# Side-chain swaps in a minibinder against barnacle mannose-binding protein

The site on mannose-binding protein from *Amphibalanus amphitrite* posed a mixed chemical problem. A binder had to cover exposed aromatic and aliphatic side chains, satisfy the backbone of an extended N-terminal segment, and accommodate the acidic groups scattered around both.

Target sequence, possibly a single domain: MLIPDWLALTDGECFLPLVPPFSSMDADEAVQTCHFFGADVTLPEVLSAPSQERVHLLTGGNSAWLGLRRANSSSPWLWQGGRPANYTHWRDGQPYDTNGRDCVAMDRDGYWSNVDCNSYNYFVICYYKLA

Starting binder, 84 residues: MSEKEKENAKRFEEFAKRMGVNVEDLKKPSPPSPEKVVEGPDGNPYYVYWFVEKEDGKLYINFHTRRVEKPGEIVSFKLKFKPV

A model of the two together, with the target as the first chain:
Amino acid sequence: MLIPDWLALTDGECFLPLVPPFSSMDADEAVQTCHFFGADVTLPEVLSAPSQERVHLLTGGNSAWLGLRRANSSSPWLWQGGRPANYTHWRDGQPYDTNGRDCVAMDRDGYWSNVDCNSYNYFVICYYKLA
Amino acid sequence: MSEKEKENAKRFEEFAKRMGVNVEDLKKPSPPSPEKVVEGPDGNPYYVYWFVEKEDGKLYINFHTRRVEKPGEIVSFKLKFKPV
């Protein structure tokens, strides 16, 4: 039997990096693509420094979408399930609060940048938690 | 096979059924499949085709999806496999 190469890096977390060609997936397309694997499969949550390190290793030195969003510049940053972002790893001076950068990418060095949700330049890693 | 591997295999089988992939067809490189329309997780119809390729001794399935209602926006990705 053949299965996708899901990586279970901690108890209860599973990751599936999608392999190039790098898609022209904006953040919404990335979420919808991940949902093809299950309604609970989406972009990564990063809730702790250990999870940050694990996700960064999976990016392989590429920028990647995270599952953190806000409704607008006055709204809190929320993970896909509605959990507030208590742990963060923002690049100095970010998030920017005055423009339409309401999605988040992990940069190549691991720091987070808020970015345009319509950007196309990021790796997609699909993620789910085991019950 | 671990419980995590069993869960991943189950999720892949469900994904493959949704995408019109017969898992037995994944054992060797293939030409592009006929394009078909499937229901996406958002309830919208998608055109989907796939093919299997071999790279560095490993097999990959390449998927191409696009929304029926927004032709010309193609999402492409591939999945790496391991035997279980």

All structures and effects on binding described here were computed, not measured. The starting binder laid its first helix against target F36, F37 and Y128, while its last strand formed backbone hydrogen bonds with target M1, I3, D5 and V19. Each step made swaps in the best binder so far, called the template, and was compared with it.

## 1. E69N + F81L

E69N + F81L ranked better and became the template. Binder F81 had rested against target L2, I3 and P4; the smaller leucine kept I3 and P4, while binder A9 and F12 also reached I3. Position 69 had no stable contact before or after. Leucine may have fitted this nonpolar stretch more easily, but neither swap was tested alone.

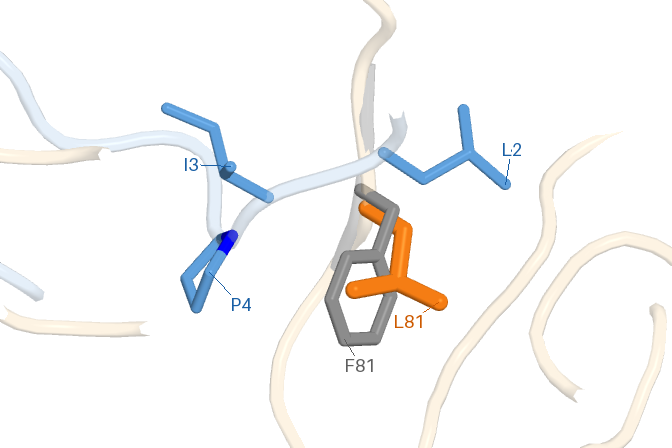
F81L beside target L2, I3 and P4, with the old side chain gray, the new one orange and target residues blue. Throughout, dashed lines are the polar contacts of just the one model drawn; some don't hold up in repeat predictions, and the text doesn't count them.

## 2. L59Q

L59Q left predicted affinity essentially unchanged and was not kept. Leucine and glutamine both only grazed target L2, suggesting that this position was too peripheral for its polarity to matter.

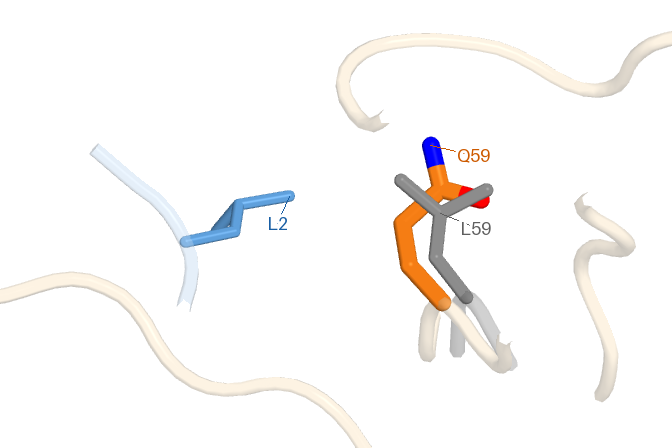
L59Q beside target L2.

## 3. E5D + L81K

The predicted effect of E5D + L81K was negative, and the template stayed. Binder K81 lost the leucine's contacts with target I3 and P4, position 5 lost its faint touch on I3, and the binder shifted. Placing a charge against a nonpolar patch was the likelier cause, although E5D could have contributed.

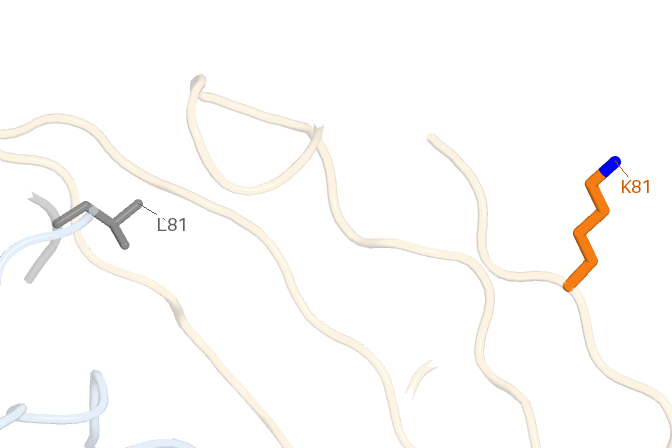
L81K, with the old binder laid onto the new pose and no target residue near enough to draw.

## 4. N8I + M19Q

N8I + M19Q ranked far worse, gave no reliable model of the complex and was discarded. In the template, binder N8 touched target W6 and hydrogen-bonded to Y128, while binder M19 lay against target F36. The pair removed a hydrogen-bonding group at one site and added polarity beside an aromatic ring at the other; this step could not separate the two effects.

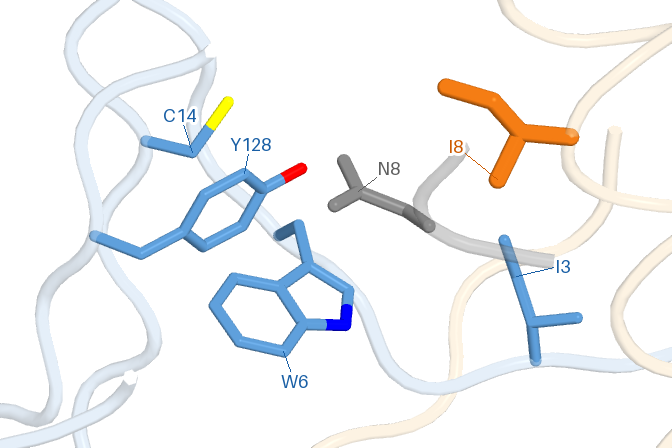
N8I laid onto the earlier design's pose, near target I3, W6, C14 and Y128.

## 5. F15D

With F15D, predicted affinity was far lower, and the swap was rejected. Binder F15 had nestled against target F36 and F37, whereas the variant could not be placed with confidence. Aspartate probably failed because it removed aromatic packing and brought a charge to a surface that could not compensate for the loss of water.

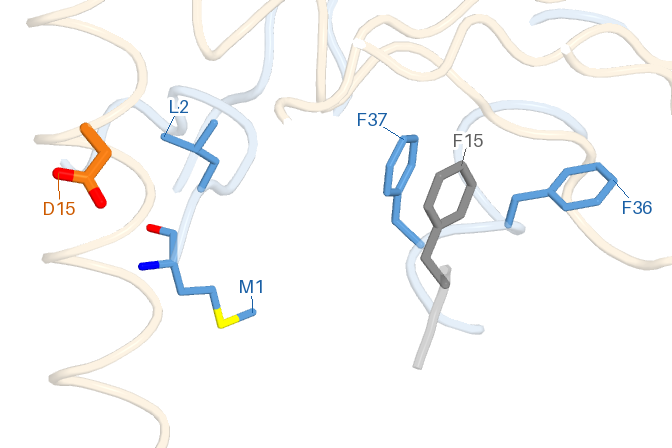
F15D laid onto the earlier design's pose, near target M1, L2, F36 and F37.

## 6. R11A + L81I

R11A + L81I was expected to reduce affinity sharply and was dropped, with no dependable binding pose. Binder R11 had formed a salt bridge with target D40 and leaned on Y128, both beyond alanine's reach. That loss was a plausible cause, but the differently branched isoleucine at 81 might also have fitted target I3 and P4 poorly.

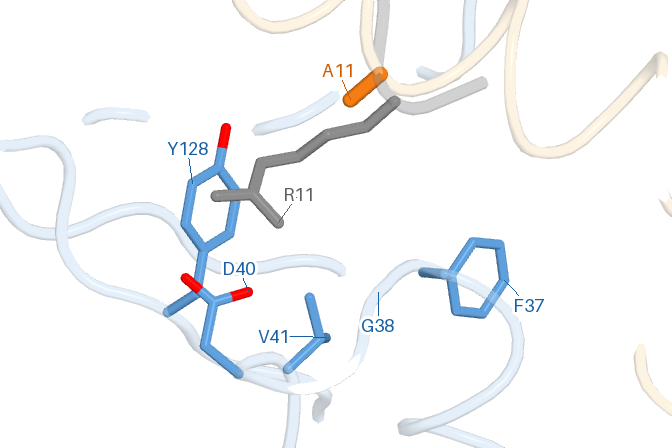
R11A with target F37, G38, D40, V41 and Y128.

## 7. K4E + P71K

K4E + P71K ranked better and was carried forward. Binder K4 had touched target A8, C14 and L130 and hydrogen-bonded to the L9 backbone; in a shifted pose, E4 kept L130 and bonded to the G12 backbone instead. Binder K71 reached target Y120, where proline had made no lasting contact, and binder V38 met target F36. The gain could have come from either swap or from the repositioning they produced together.

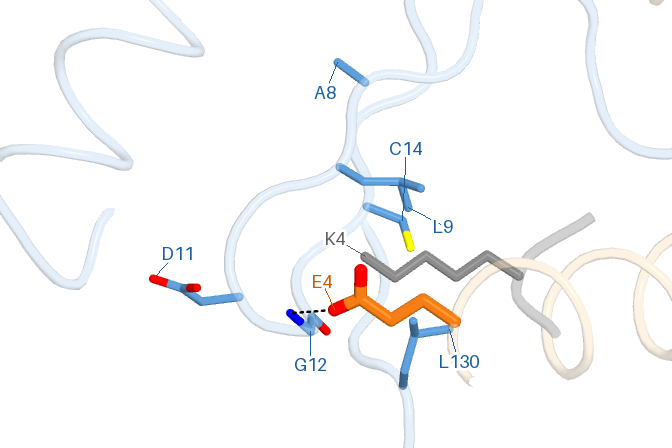
K4E with target A8, L9, D11, G12, C14 and L130.

## 8. L79M

Predicted affinity was lower with L79M, so leucine stayed. Both side chains contacted target F37, although binder R67 lost target M25 in the variant. The contacts explained little; branched leucine may simply have filled the space better than flexible methionine.

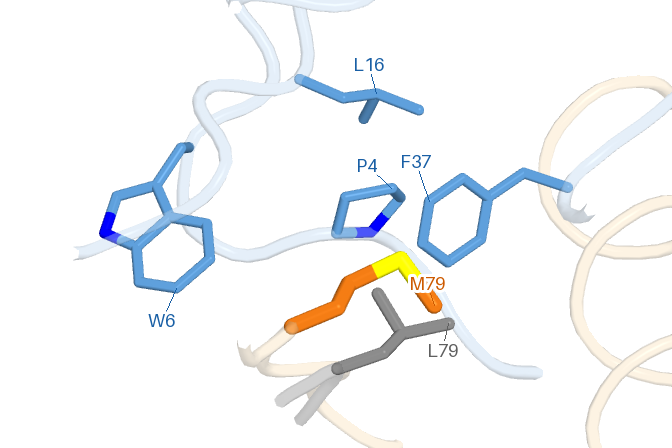
L79M with target P4, W6, L16 and F37.

## 9. N8I

N8I alone was expected to enhance affinity, and it entered the template. Binder N8 had touched target L7 and hydrogen-bonded to Y128. Isoleucine gave up that bond but settled among target I3, L7, L9 and C14, a nonpolar hollow that apparently suited a hydrocarbon better than an amide. This cast suspicion on M19Q in step 4, though the template and its pose had changed since then.

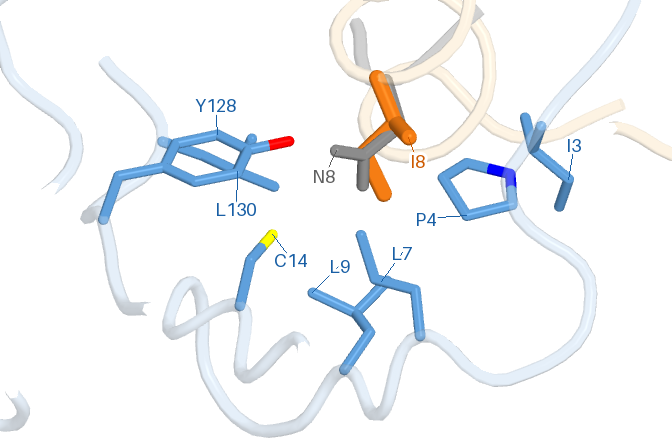
N8I with target I3, P4, L7, L9, C14, Y128 and L130.

## 10. R18V + M19L

R18V + M19L ranked worse and was set aside. Binder R18 had hydrogen-bonded to the backbone of target F36, and binder M19 had lain against the same residue. Neither replacement held a contact, suggesting that long side chains were needed to span the gap, though the cost of each swap remained unknown.

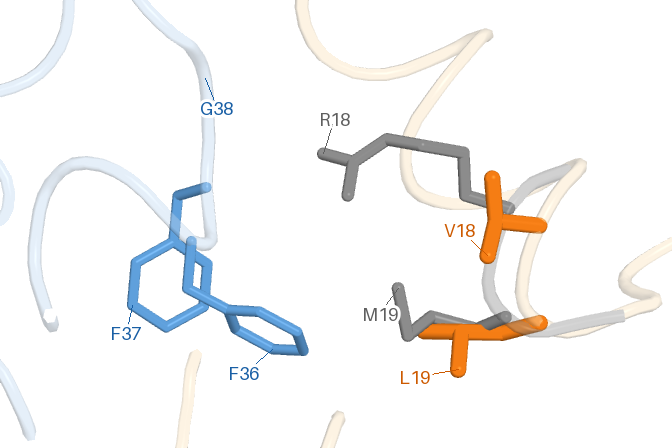
R18V + M19L with target F36, F37 and G38.

## 11. E5K + D42E

The predicted effect of E5K + D42E was strongly negative, leaving the template in place. Binder D42 had sat against target Q32, and binder E5 had brushed target I3. Both contacts vanished as the pose moved, along with those of binder M1 and K6 to target M1. Since D42E preserved charge, any harm from it probably arose from length; the charge reversal at 5 was an equally open explanation.

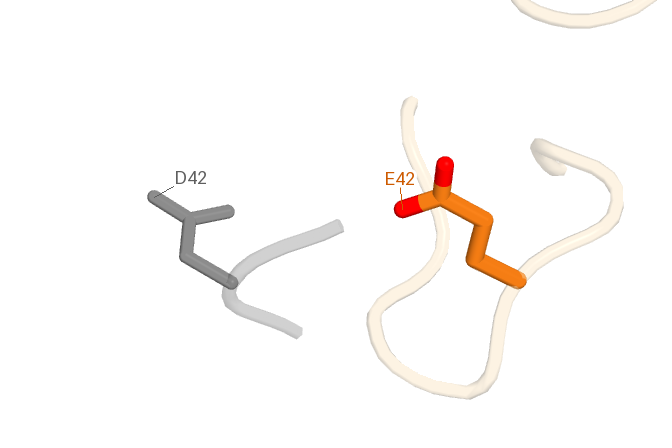
D42E, with the old binder laid onto the new pose and no target residue near enough to draw.

## 12. F77Y

F77Y was expected to reduce affinity and was not adopted. Binder F77 sat among target L18, F22, T33, F36 and F37. Tyrosine kept L18 and T33 and picked up M25, but lost the aromatic partners. Its added hydroxyl was probably hard to accommodate in this largely nonpolar pocket.

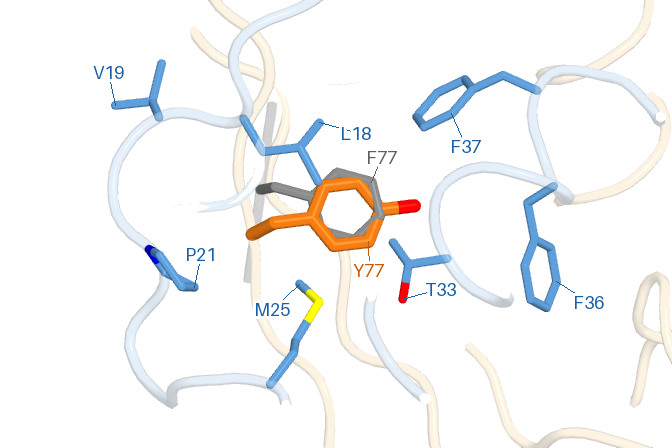
F77Y with target L18, M25, T33, F36 and F37.

## 13. E7Q + I8V

E7Q + I8V ranked about the same, so the template was retained. Binder Q7 preserved the contact with target L130 and the hydrogen bond to the A131 backbone, which evidently needed no negative charge. Of isoleucine's partners, binder V8 kept only target I3. Unless the swaps offset each other, nonpolar character at 8 mattered more than filling the whole hollow.

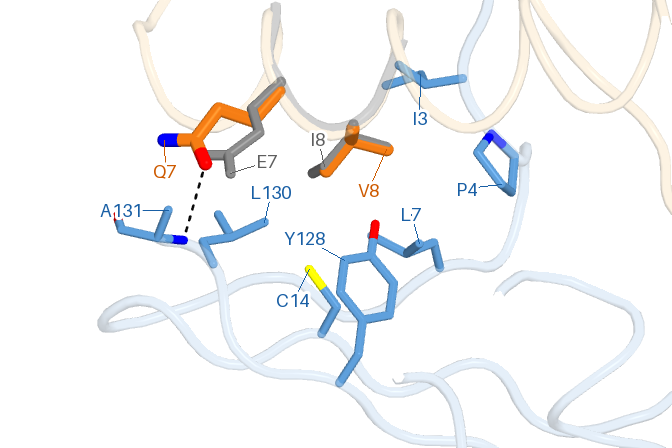
E7Q + I8V with target I3, L7, C14, L130 and A131.

## 14. K6Y

The predicted effect of K6Y was neutral, and lysine stayed. Either side chain lay against target M1. Binder E7 lost its contacts with target L130 and A131 at no net cost, suggesting that these contacts at the target's chain end contributed little.

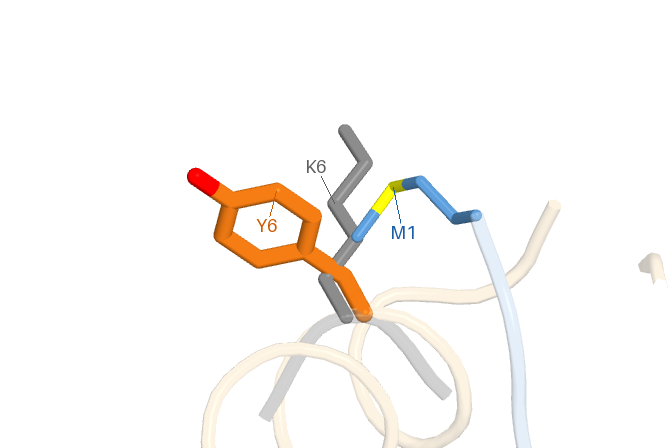
K6Y beside target M1.

## 15. E5F + R67N

E5F + R67N gave lower predicted affinity and was not kept. Binder F5 made fuller contact with target I3 than glutamate had. However, binder R67 had touched target M25, formed a salt bridge with E29 and hydrogen-bonded to T33, and the short, neutral asparagine did none of this. That loss probably outweighed any added packing, although neither swap was isolated.

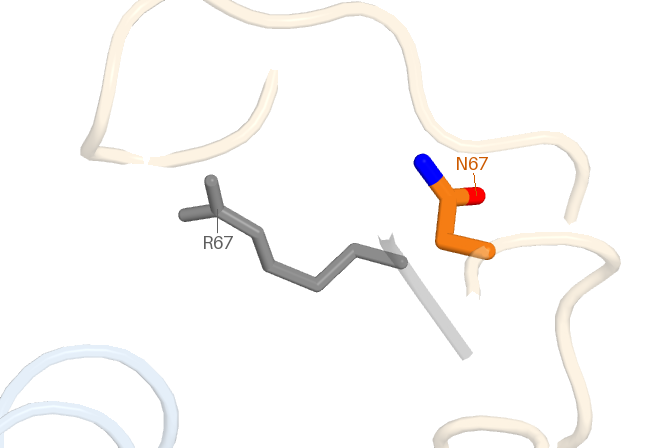
R67N, with the old binder laid onto the new pose and no target residue near enough to draw.

## 16. P41D + D42Q

P41D + D42Q ranked far worse and was rejected. Binder D41 kept proline's contact with target H35 and added a hydrogen bond to it, but binder Q42 lost target Q32. As in step 11, a longer side chain at 42 accompanied a large decline. Removing proline may also have loosened the loop, so the cause remained uncertain.

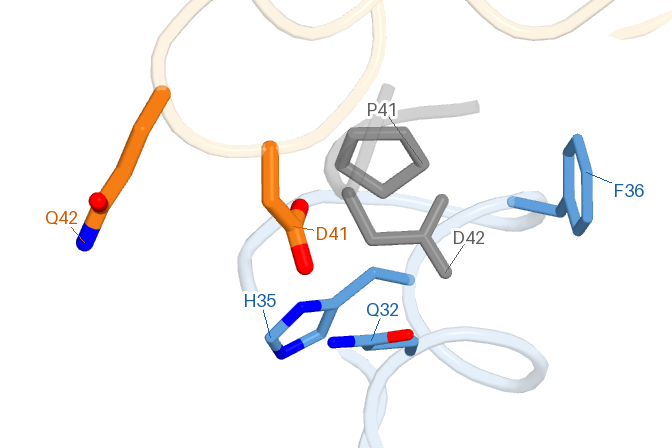
P41D + D42Q with target Q32, H35 and F36.

## 17. E4K + K78E

For E4K + K78E, predicted affinity was far lower, no trustworthy pose emerged, and the template stood. Binder E4 had contacted target L9 and L130, while binder K78 shared a backbone hydrogen bond with target V19. Glutamate could in principle keep that bond, and earlier templates had bound in the models with K4, so the contacts did not explain the size of the decline.

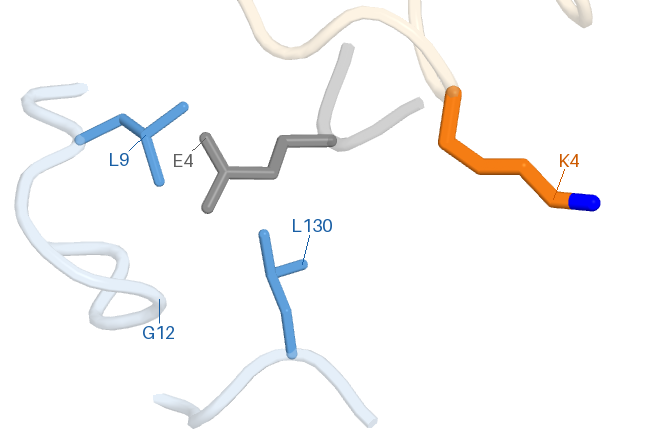
E4K laid onto the earlier design's pose, near target L9, G12 and L130.

## The resulting design

The best design was the template from step 9, carrying K4E + N8I + E69N + P71K + F81L. It ranked far better than the start, and its interface was predicted with confidence.

Final binder: MSEEEKEIAKRFEEFAKRMGVNVEDLKKPSPPSPEKVVEGPDGNPYYVYWFVEKEDGKLYINFHTRRVNKKGEIVSFKLKLKPV

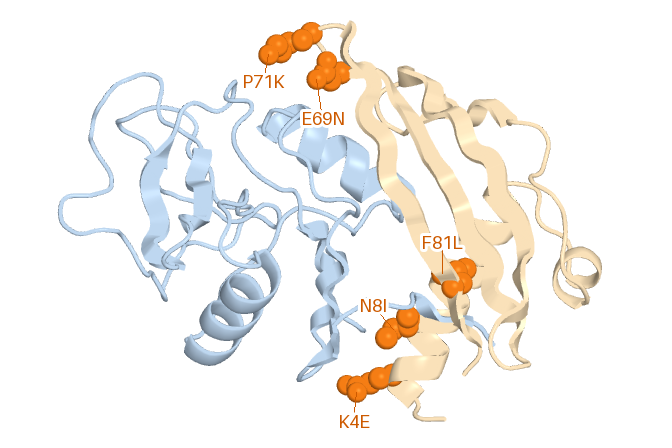
The final complex, with the target pale blue, the binder pale orange and side chains that differ from the start as orange spheres.

## What the predictions favored

The predictions favored a nonpolar core around target F36 and F37, with phenylalanine at binder 15 and 77 and leucine at 79. Even modest departures, tyrosine at 77 or methionine at 79, ranked worse. Near target I3 they favored aliphatic side chains: isoleucine or valine at binder 8 and leucine at 81. The binder's last strand supplied backbone hydrogen bonds through positions 78, 80, 82 and 84.

Around that core, the best design used long side chains: binder R11 and R67 paired with target D40 and E29, while binder R18 and M19 reached target F36. It also held E4, K71 and the P41–D42 loop. Support for all of these came from paired swaps and was therefore less certain. Binder positions 6 and 59, and probably 7, tolerated the changes tried.

The changes to avoid were charge or added polarity against the nonpolar patches and, more tentatively, shortening the interface arginines or lengthening binder residue 42.